Q: The target is the polar-differentiation response regulator DivK, and the binder is a nanobody. What are the two starting sequences?

A: Both are numbered sequentially along the chain shown.
Target sequence: MYRKPWKRHYLSPGETAEILKVTPASLRGWTRKGILRAETTRGGHRRFPVSEVIRLARIKGLDVESSLLMSFRLLIIDSDIESCMALQKSLSSFAGVSKVRVAHDGFTAGCLVTQFHPDVILLDLNVPGIDSAQICSFIKRDHQTKFIRVIAMCRNCSKKLQKQIVNLGAEVCFSKPLPLNSLKQALGLEDLDD
Starting nanobody: EVQLVESGGGLVQPGGSLRLSCAASGRDISGYTMGWYRQAPGKGRELVAGIIGGSDITGYADSVKGRFTISRDNAKNTLYLQMNSLRPEDTAVYYCAFLNYDEDDEDNEVTYYWGQGTLVTVSS

Co-folded model of the target and the binder:
Amino acid sequence: MYRKPWKRHYLSPGETAEILKVTPASLRGWTRKGILRAETTRGGHRRFPVSEVIRLARIKGLDVESSLLMSFRLLIIDSDIESCMALQKSLSSFAGVSKVRVAHDGFTAGCLVTQFHPDVILLDLNVPGIDSAQICSFIKRDHQTKFIRVIAMCRNCSKKLQKQIVNLGAEVCFSKPLPLNSLKQALGLEDLDD
Amino acid sequence: EVQLVESGGGLVQPGGSLRLSCAASGRDISGYTMGWYRQAPGKGRELVAGIIGGSDITGYADSVKGRFTISRDNAKNTLYLQMNSLRPEDTAVYYCAFLNYDEDDEDNEVTYYWGQGTLVTVSS
């Protein structure tokens, strides 16, 4: 049974500068001159379509590592600080995960969704002060964030809430304690060869 | 680099209204997560109201919901808090907050930028 390969749609300015072997300042200048097309997030940060970066890298004769393009950025939204730190540490060790960040409340979560540019969000459904359905709906409705994958998690949530969040666009809802092997499969990481 | 200056605090009677302003400089605030925090004497700083990114999503603490309205004027680079039906419990120093994340920073954490605060006193 084959899993669909996961691939990135956008790169950060830092990742783009590294691939293209330029400074961030040069990258900003290239964008102004139209040499490299960029998009601006709602948080004011630039992001670069992978196709644009590959196109320019090939024109410049640069070698682009496919493993860098297949790795992804993960945001954990969960109020349980200690379990989040443990989960962040575990996930950061996975091949194919480039960065893991954590938000413990809706305010910092909102900042990171728009400025960290996650590829995947692990969303705890029981974070106080957060309407998880509203967050998921916003992500999936919005043009700039609709490609972000949402994986829900909960300890004691009803089947009604689980169905609701999946209907709003979450891929799956895992029961806590989070089964790391199942999560790794859902992320598609076991499909990556070394 | 972003600098925030709050204004509009003062003494007001219960049931009154105030409008707080947070003028930002050094950075265009459009598209960024910003909010108002308050700190009453002897208590911790608490989130009162927030705007998430450049979205239409706003959030309020339960204690102020329906009474306070957060808004942003991008042309003036200014965040506002309209406070109506003020109560003695709203007495606090109010702080404007600007949240930024830069993955190139050494700590790789969300950074809070704070203003100096403006005092709101609700008293007979």
């Amino acid at each position: 049974m084959y899993r669909k390969p996961w691939k990135r749609h956008y790169l950060s300015p830092g990742e783009t500068a590294e691939i293209l072997k330029v400074t961030p300042a040069s990258l900003r200048g290239w964008t102004r001159k139209g040499i490299l097309r960029a998009e601006t997030t709602r948080g004011g940060h630039r992001r670069f379509p992978v196709s644009e970066v590959i196109r320019l890298a090939r024109i410049k004769g640069l070698d682009v590592e496919s493993s860098l393009l297949m790795s992804f950025r993960l945001l954990i939204i969960d109020s349980d600080i200690e379990s989040c730190m443990a989960l962040q540490k575990s996930l950061s060790s996975f091949a194919g995960v480039s960065k893991v960040r954590v938000a413990h409340d809706g305010f910092t979560a909102g900042c990171l969704v728009t400025q960290f540019h996650p590829d995947v969000i692990l969303l705890d459904l029981n974070v106080p002060g957060i309407d998880s359905a509203q967050i998921c709906s916003f992500i999936k409705r919005d043009h700039q964030t609709k490609f972000i994958r949402v994986i829900a998690m909960c300890r004691n949530c009803s089947k009604k809430l689980q169905k609701q969040i999946v209907n709003l666009g979450a891929e799956v809802c895992f029961s806590k304690p989070l089964p790391l092997n199942s999560l790794k499969q859902a992320l598609g990481l076991e499909d990556l060869d070394d | 680099e972003v600098q925030l200056v709050e204004s509009g605090g003062g003494l007001v009677q219960p049931g009154g209204s105030l409008r707080l302003s947070c003028a930002a400089s050094g950075r265009d605030i459009s598209g960024y997560t910003m909010g108002w925090y308050r700190q009453a004497p002897g208590k911790g700083r608490e989130l009162v109201a927030g705007i998430i990114g450049g979205s239409d999503i706003t959030g309020y603490a339960d204690s102020v919901k329906g009474r306070f309205t957060i808004s942003r004027d991008n042309a003036k680079n200014t965040l506002y808090l309209q406070m109506n039906s003020l109560r003695p419990e709203d007495t606090a120093v109010y702080y404007c907050a600007f949240l930024n994340y830069d993955e190139d920073d050494e700590d790789n954490e969300v950074t809070y930028y704070w203003g100096q605060g403006t005092l709101v006193t609700v008293s007979s």
Every structure and every verdict on binding here comes from computer prediction; none has been measured at the bench.

Q: Start with S55G, a single swap in CDR2. How does it compare with the starting design, the first reference?

A: Predicted binding is about the same, so the reference stays. Ser55 rests against the target's Phe138, and Gly55, with no side chain, has no steady contact. The neighboring binder residue Asp56 moves onto Phe138 instead, but this brings it near the target's Asp142, another negative charge. A small contact lost and a flawed one gained may roughly cancel.

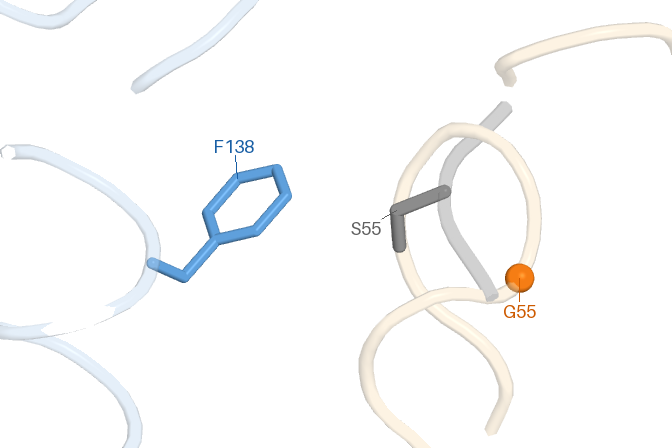
S55G in close-up, with the old side chain in gray, the new residue in orange and the target's Phe138 in blue. Dashes in these pictures mark polar contacts in a single prediction; a bond that most other predictions lack is treated as absent in the text.

Q: Next is N108D, a lone swap in CDR3. What does the added negative charge do?

A: It leaves predicted binding about level, and the reference is kept. Asn108 hydrogen-bonds to the target's Arg101 and lies against it. Asp108 forms a salt bridge with the target's Lys99 and keeps a hydrogen bond to Arg101 through its own backbone. Binder residue Asn100 also gains a hydrogen bond to the target's His45. An acid suits this basic patch, but here it probably replaces one good polar contact with another.

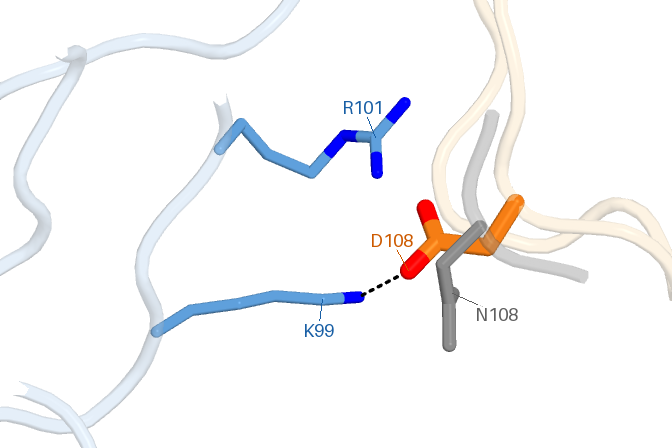
N108D in close-up, with the target's Lys99 and Arg101.

Q: I57P puts a proline near the end of CDR2. Does the reference tolerate it?

A: Yes: the variant is predicted to bind about as well, though no better, so it is not carried forward. Ile57 and Pro57 both rest against the target's Phe138. Ser55 loses its own contact with that ring. Since both side chains at 57 are nonpolar, the main greasy contact is kept, which may be why little changes.

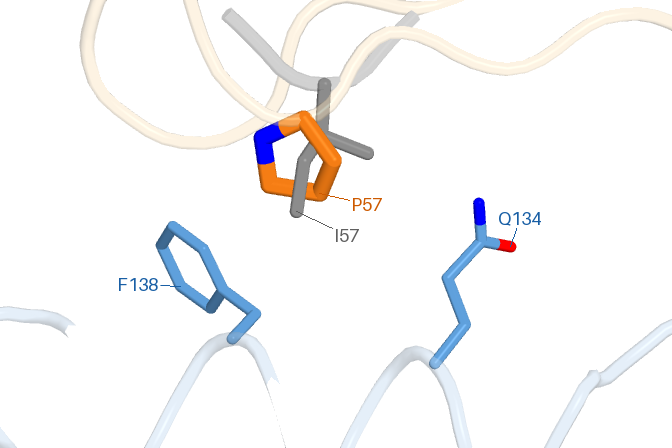
I57P in close-up, with the target's Gln134 and Phe138.

Q: Now two CDR2 swaps arrive together, I52L + G54F. What happens?

A: Predicted binding is stronger, and this variant becomes the reference. Gly54 only grazes the target's Arg42. Phe54 reaches over Gly110, Val113, Ile135 and Phe138 of the target, and its backbone hydrogen-bonds to Arg42. At position 52, the contact shifts from the target's Gly110 to its Phe107. A large aromatic ring fits this nonpolar surface, so Phe54 plausibly supplies much of the gain, but the pair is never split to prove it.

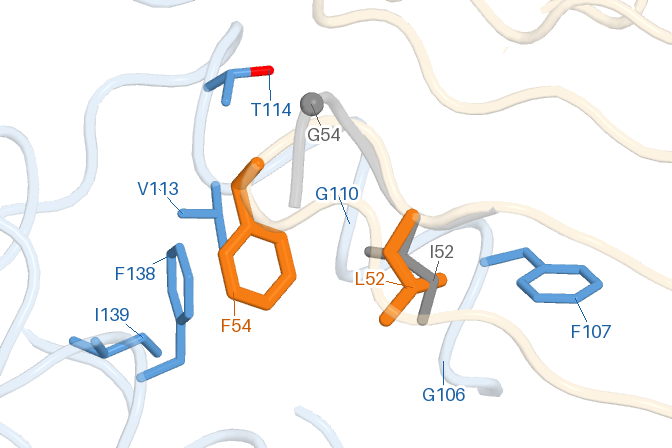
I52L + G54F in close-up, with the target's Gly106, Phe107, Gly110, Val113, Thr114, Phe138 and Ile139.

Q: With Leu52 and Phe54 in place, G59I is tried alone, just past the tip of CDR2. Does the new side chain matter?

A: It does, and predicted binding is stronger again; Ile59 joins the reference. Gly59 has no steady contact with the target, whereas Ile59 lies against the target's Phe107 and Ile130. Binder residue Glu103 gives up its contact with the target's Lys99, a loss that is evidently affordable. As the only swap, G59I earns the credit, most likely by covering nonpolar surface that glycine leaves bare.

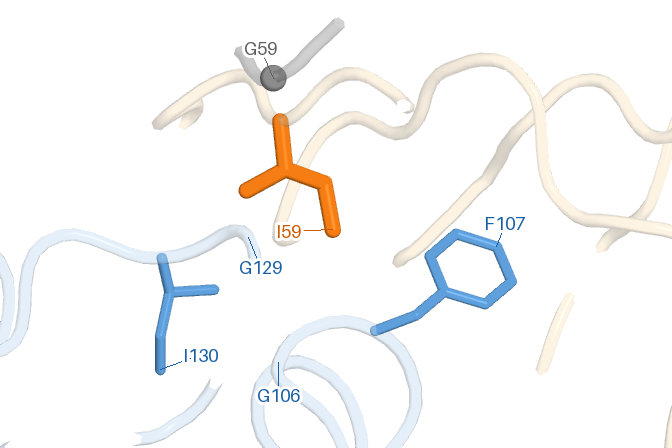
G59I in close-up, with the target's Gly106, Phe107, Gly129 and Ile130.

Q: CDR3 then takes three swaps at once: L99Y + N100S + Y101N. How does the variant fare?

A: Predicted binding is far weaker, and the reference stands. Tyr99 still meets the target's Phe107, Thr108 and Cys111, as Leu99 does, and position 100 is only lightly engaged either way. The clearest loss is at 101. Tyr101 lies against Leu112, Gln115 and Phe116 of the target and hydrogen-bonds to Arg101; Asn101 keeps only a backbone hydrogen bond to Gln115. Glu103 also loses salt bridges with the target's Arg73 and Lys99, and Asn108 its hydrogen bond to Arg101. The small, polar Asn101 probably can't replace the tyrosine ring, though the three swaps aren't separated.

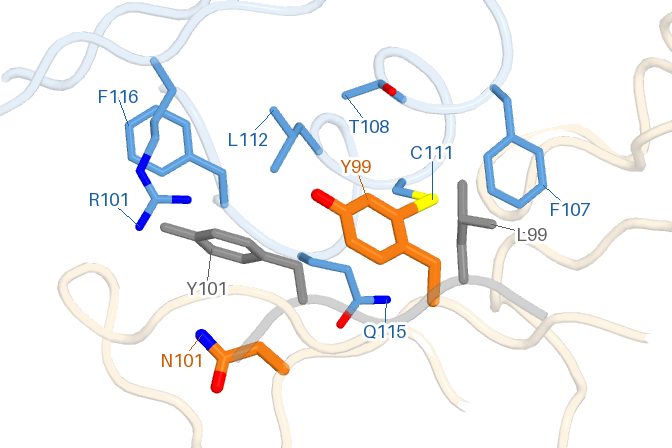
L99Y and Y101N in close-up, with the target's Arg101, Phe107, Thr108, Cys111, Leu112, Gln115 and Phe116.

Q: I59G + N100D + N108G returns position 59 to glycine and alters two CDR3 residues. What is the result?

A: This one is predicted to bind more weakly, so it is dropped. Gly59 loses the contacts with the target's Phe107 and Ile130, and Gly108 merely brushes Arg101, where Asn108 hydrogen-bonds. Asp100 does gain a hydrogen bond to the target's Gln115, Leu52 reaches Ile135, and Glu103 touches Lys99. The lost nonpolar cover at 59 is a likely contributor, in keeping with the single swap G59I, but the share due to each change is unknown.

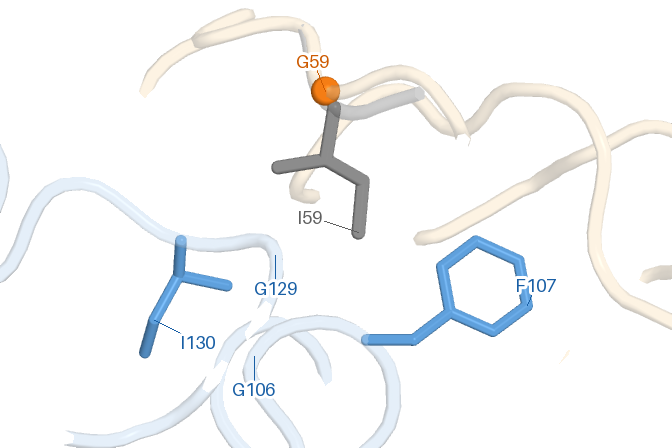
I59G in close-up, with the target's Gly106, Phe107, Gly129 and Ile130.

Q: S55G comes up again, now beside Phe54 and Ile59. Does the new setting change the answer?

A: No, predicted binding is about the same once more, and Ser55 remains in the reference. Gly55 only skims the target's Phe138, which Ser55 rests against. Phe54 picks up the target's Thr114 but loses its backbone hydrogen bond to Arg42. Serine is small, so removing its side chain probably costs little here.

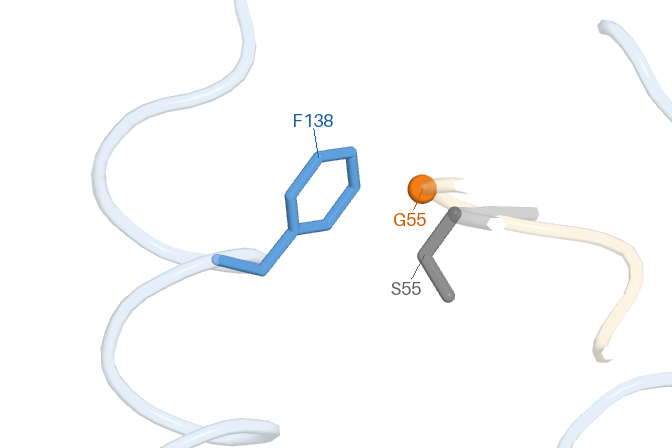
S55G in close-up on the updated design, with the target's Phe138.

Q: I57T + Y101R pairs a CDR2 swap with a positive charge in CDR3. Where does that land?

A: It lands about even in predicted binding, and the reference is unchanged. Thr57 only grazes the target's Gln134, while Ile57 lies against both Gln134 and Ile135. Arg101 of the binder keeps contact with Leu112 and Gln115, but sits near the target's own Arg101, a like charge. Glu103 loses its salt bridges with the target's Arg73 and Lys99, and Asn108 its hydrogen bond to Arg101. Against that, Asn100 gains hydrogen bonds to His45 and Gln115, and Gly31 a backbone one to Gly43. These new polar contacts may offset the losses.

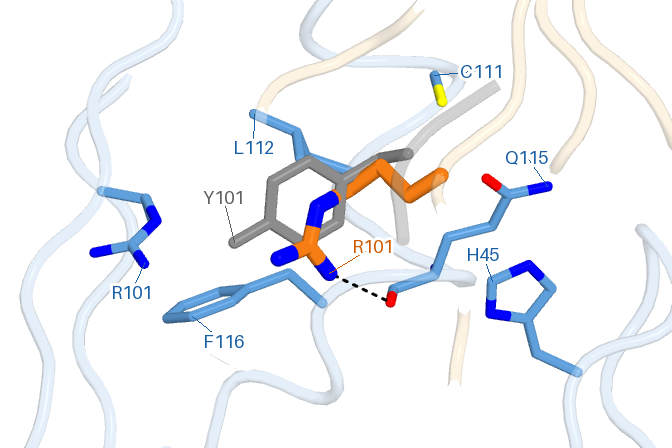
Y101R in close-up, with the target's His45, Arg101, Cys111, Leu112, Gln115 and Phe116.

Q: Y32H + I57N changes CDR1 and CDR2 together. Is either loop upset by it?

A: Not enough to show: predicted binding is about the same, and neither swap is kept. Tyr32 hydrogen-bonds to the backbone of the target's Gly43 and lies against Gly43, His45 and Gln115; His32 retains only the contact with Gly43. Asn57 trades the target's Gln134 and Ile135 for Phe138. The contacts alone would suggest some loss, so they don't fully explain the even result.

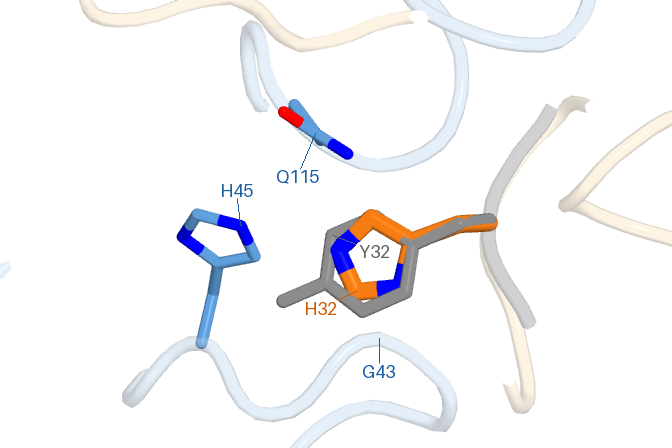
Y32H in close-up, with the target's Gly43, His45 and Gln115.

Q: S55G + I57L + N100G combines two CDR2 swaps with one in CDR3. What do the predictions say?

A: Stronger predicted binding, and all three swaps enter the reference. Leu57 keeps the target's Gln134 and Ile135 and adds Phe138. Gly55 gives up Phe138 but forms a backbone hydrogen bond to the target's Asp142. Gly100, like Asn100, makes only slight contact, while the neighboring Leu99 gains a backbone hydrogen bond to Gln115. Leucine's broader nonpolar contact may help, yet nothing separates it from its partners; S55G alone is neutral both times it is tried.

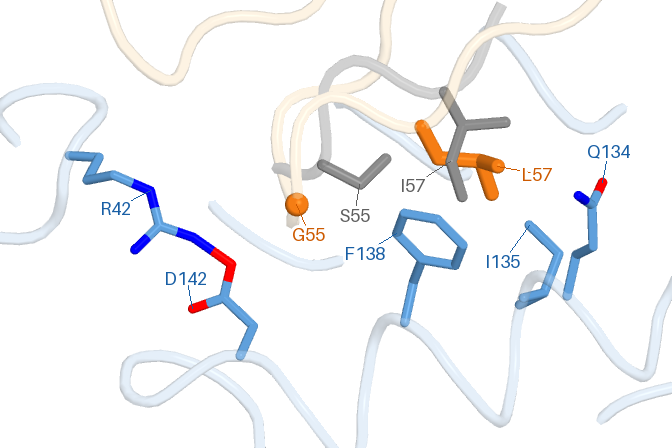
S55G and I57L in close-up, with the target's Arg42, Gln134, Ile135, Phe138 and Asp142.

Q: G31T + T33W + Y112I enlarges two CDR1 residues and removes an aromatic ring from CDR3. How does it do?

A: Predicted binding is far weaker, so the reference holds. Thr31 gains contact with the target's Arg42, and Trp33 still meets Phe107, Gly110 and Cys111. But Ile112 has no steady contact, where Tyr112 lies against Phe107 and Thr108. Tyr32 also loses its hydrogen bond to Gly43 and its contacts with His45 and Gln115. Losing the tyrosine ring at 112 and crowding from the bulky Trp33 are both plausible causes, and the variant can't tell them apart.

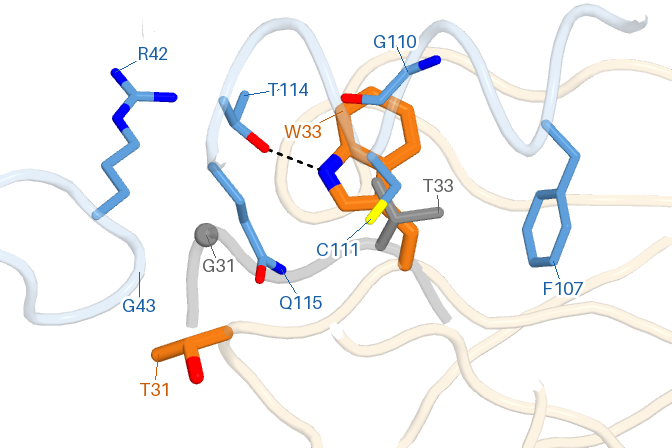
G31T and T33W in close-up, with the target's Arg42, Gly43, Phe107, Gly110, Cys111, Thr114 and Gln115.

Q: F54G + L57I takes both CDR2 positions back to their starting residues. What follows?

A: Weaker predicted binding, and both swaps are rejected. Ile57 holds the same three target residues as Leu57: Gln134, Ile135 and Phe138. Gly54, by contrast, just grazes Arg42, giving up Phe54's contacts with Gly110, Val113, Thr114, Ile135, Phe138 and Ile139. Hydrogen bonds from Thr33, Gly55 and Leu99 disappear too, despite a new salt bridge between the binder's Glu109 and the target's Arg101. The contacts point to the missing aromatic ring as the larger cost, though the pair is not separated.

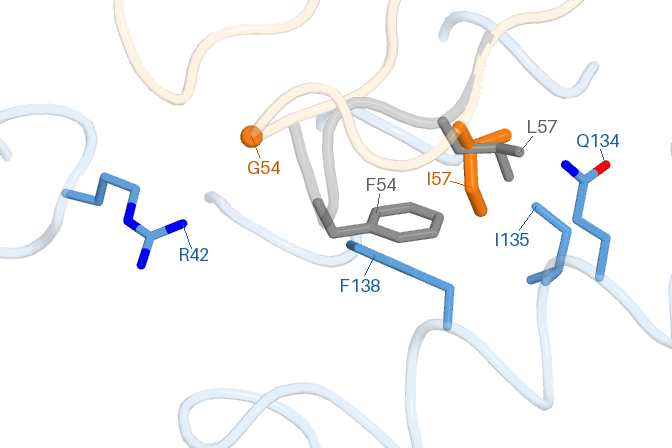
F54G + L57I in close-up, with the target's Arg42, Gln134, Ile135 and Phe138.

Q: G100V + Y101R tries the arginine again, this time beside a valine. Does it hold up?

A: It falls short, with weaker predicted binding, and the reference remains. Val100 makes the same slight contacts as Gly100. The binder's Arg101 still lies against Leu112, Gln115 and Phe116, but loses tyrosine's hydrogen bond to the target's Arg101 and sits near two like charges, Arg73 and Arg101. Glu103 gains a salt bridge with the target's Arg46, while Tyr32 loses His45 and Gln115. Charge repulsion may contribute, but Y101R came out even beside I57T, so it can't be blamed alone.

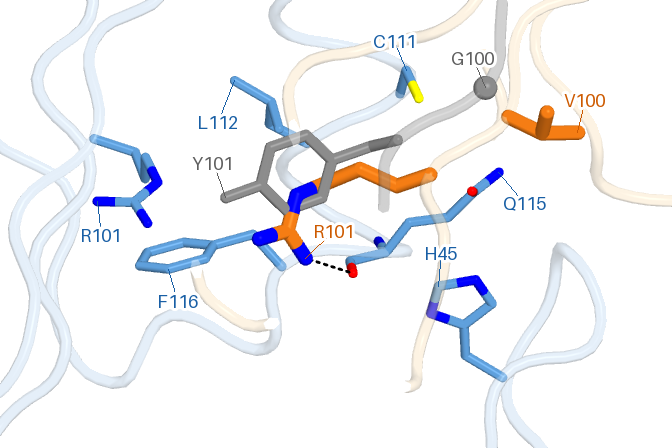
G100V + Y101R in close-up, with the target's His45, Arg101, Cys111, Leu112, Gln115 and Phe116.

Q: I59V + Y112M trims one nonpolar side chain and replaces a tyrosine. What is the verdict?

A: Far weaker predicted binding; neither swap is taken. Val59 only skims the target's Gly129 and Ile130, losing the firmer hold Ile59 has on Phe107 and Ile130. Met112 just grazes Phe107, where Tyr112 rests against both Phe107 and Thr108. Tyr32 also loses its contacts with Gly43. Both replacements are nonpolar, so greasiness alone seems insufficient; size and shape probably matter, but the blame can't be divided.

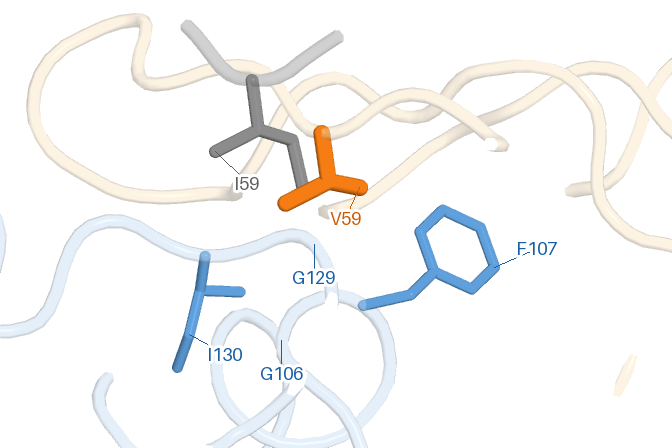
I59V in close-up, with the target's Gly106, Phe107, Gly129 and Ile130.

Q: Which design is the overall best?

A: It is the reference set by S55G + I57L + N100G, which also carries I52L, G54F and G59I. Its predicted binding is far stronger than the starting design's.
Final nanobody: EVQLVESGGGLVQPGGSLRLSCAASGRDISGYTMGWYRQAPGKGRELVAGILGFGDLTIYADSVKGRFTISRDNAKNTLYLQMNSLRPEDTAVYYCAFLGYDEDDEDNEVTYYWGQGTLVTVSS

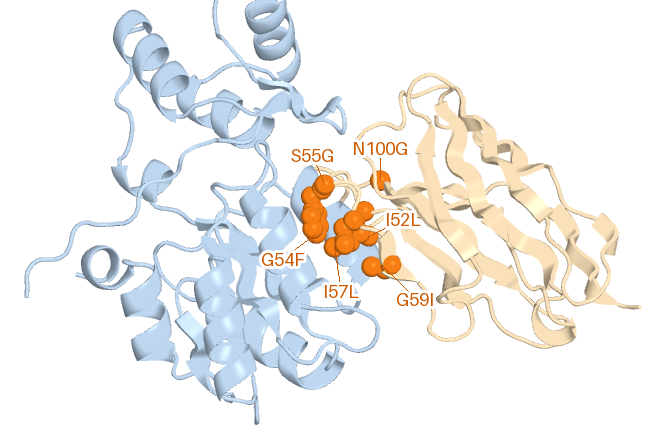
The whole final complex, with the target in pale blue, the binder in pale orange and the side chains that differ from the start as orange spheres.

Q: What, then, does this target want from a binder?

A: The predictions favor nonpolar CDR2 side chains over the target's helices. Ile59 has the clearest support, since adding it alone strengthens predicted binding. A large aromatic at 54 is also favored, although it was always changed with a partner. Position 57 is more forgiving: proline alone is neutral, and leucine appears in the best design without being singled out. Glycine at 55 is neutral alone.

In CDR3, the predictions favor keeping Tyr101, which combines ring contacts with a hydrogen bond to the target's Arg101. Asparagine there appears in a far weaker variant, and arginine gives an even result once and a weaker one once. Tyr112 is also best kept, as both variants that replace it are far weaker, always with other swaps present. Near the target's Lys99 and Arg101, position 108 accepts either Asn or Asp, while glycine appears only in a weaker combination.

What to avoid, on these predictions, is leaving the nonpolar surface bare at 54 or 59, or giving up the tyrosines at 101 and 112 without a replacement that restores their contacts. A new hydrogen bond or salt bridge elsewhere often fails to make up for such losses.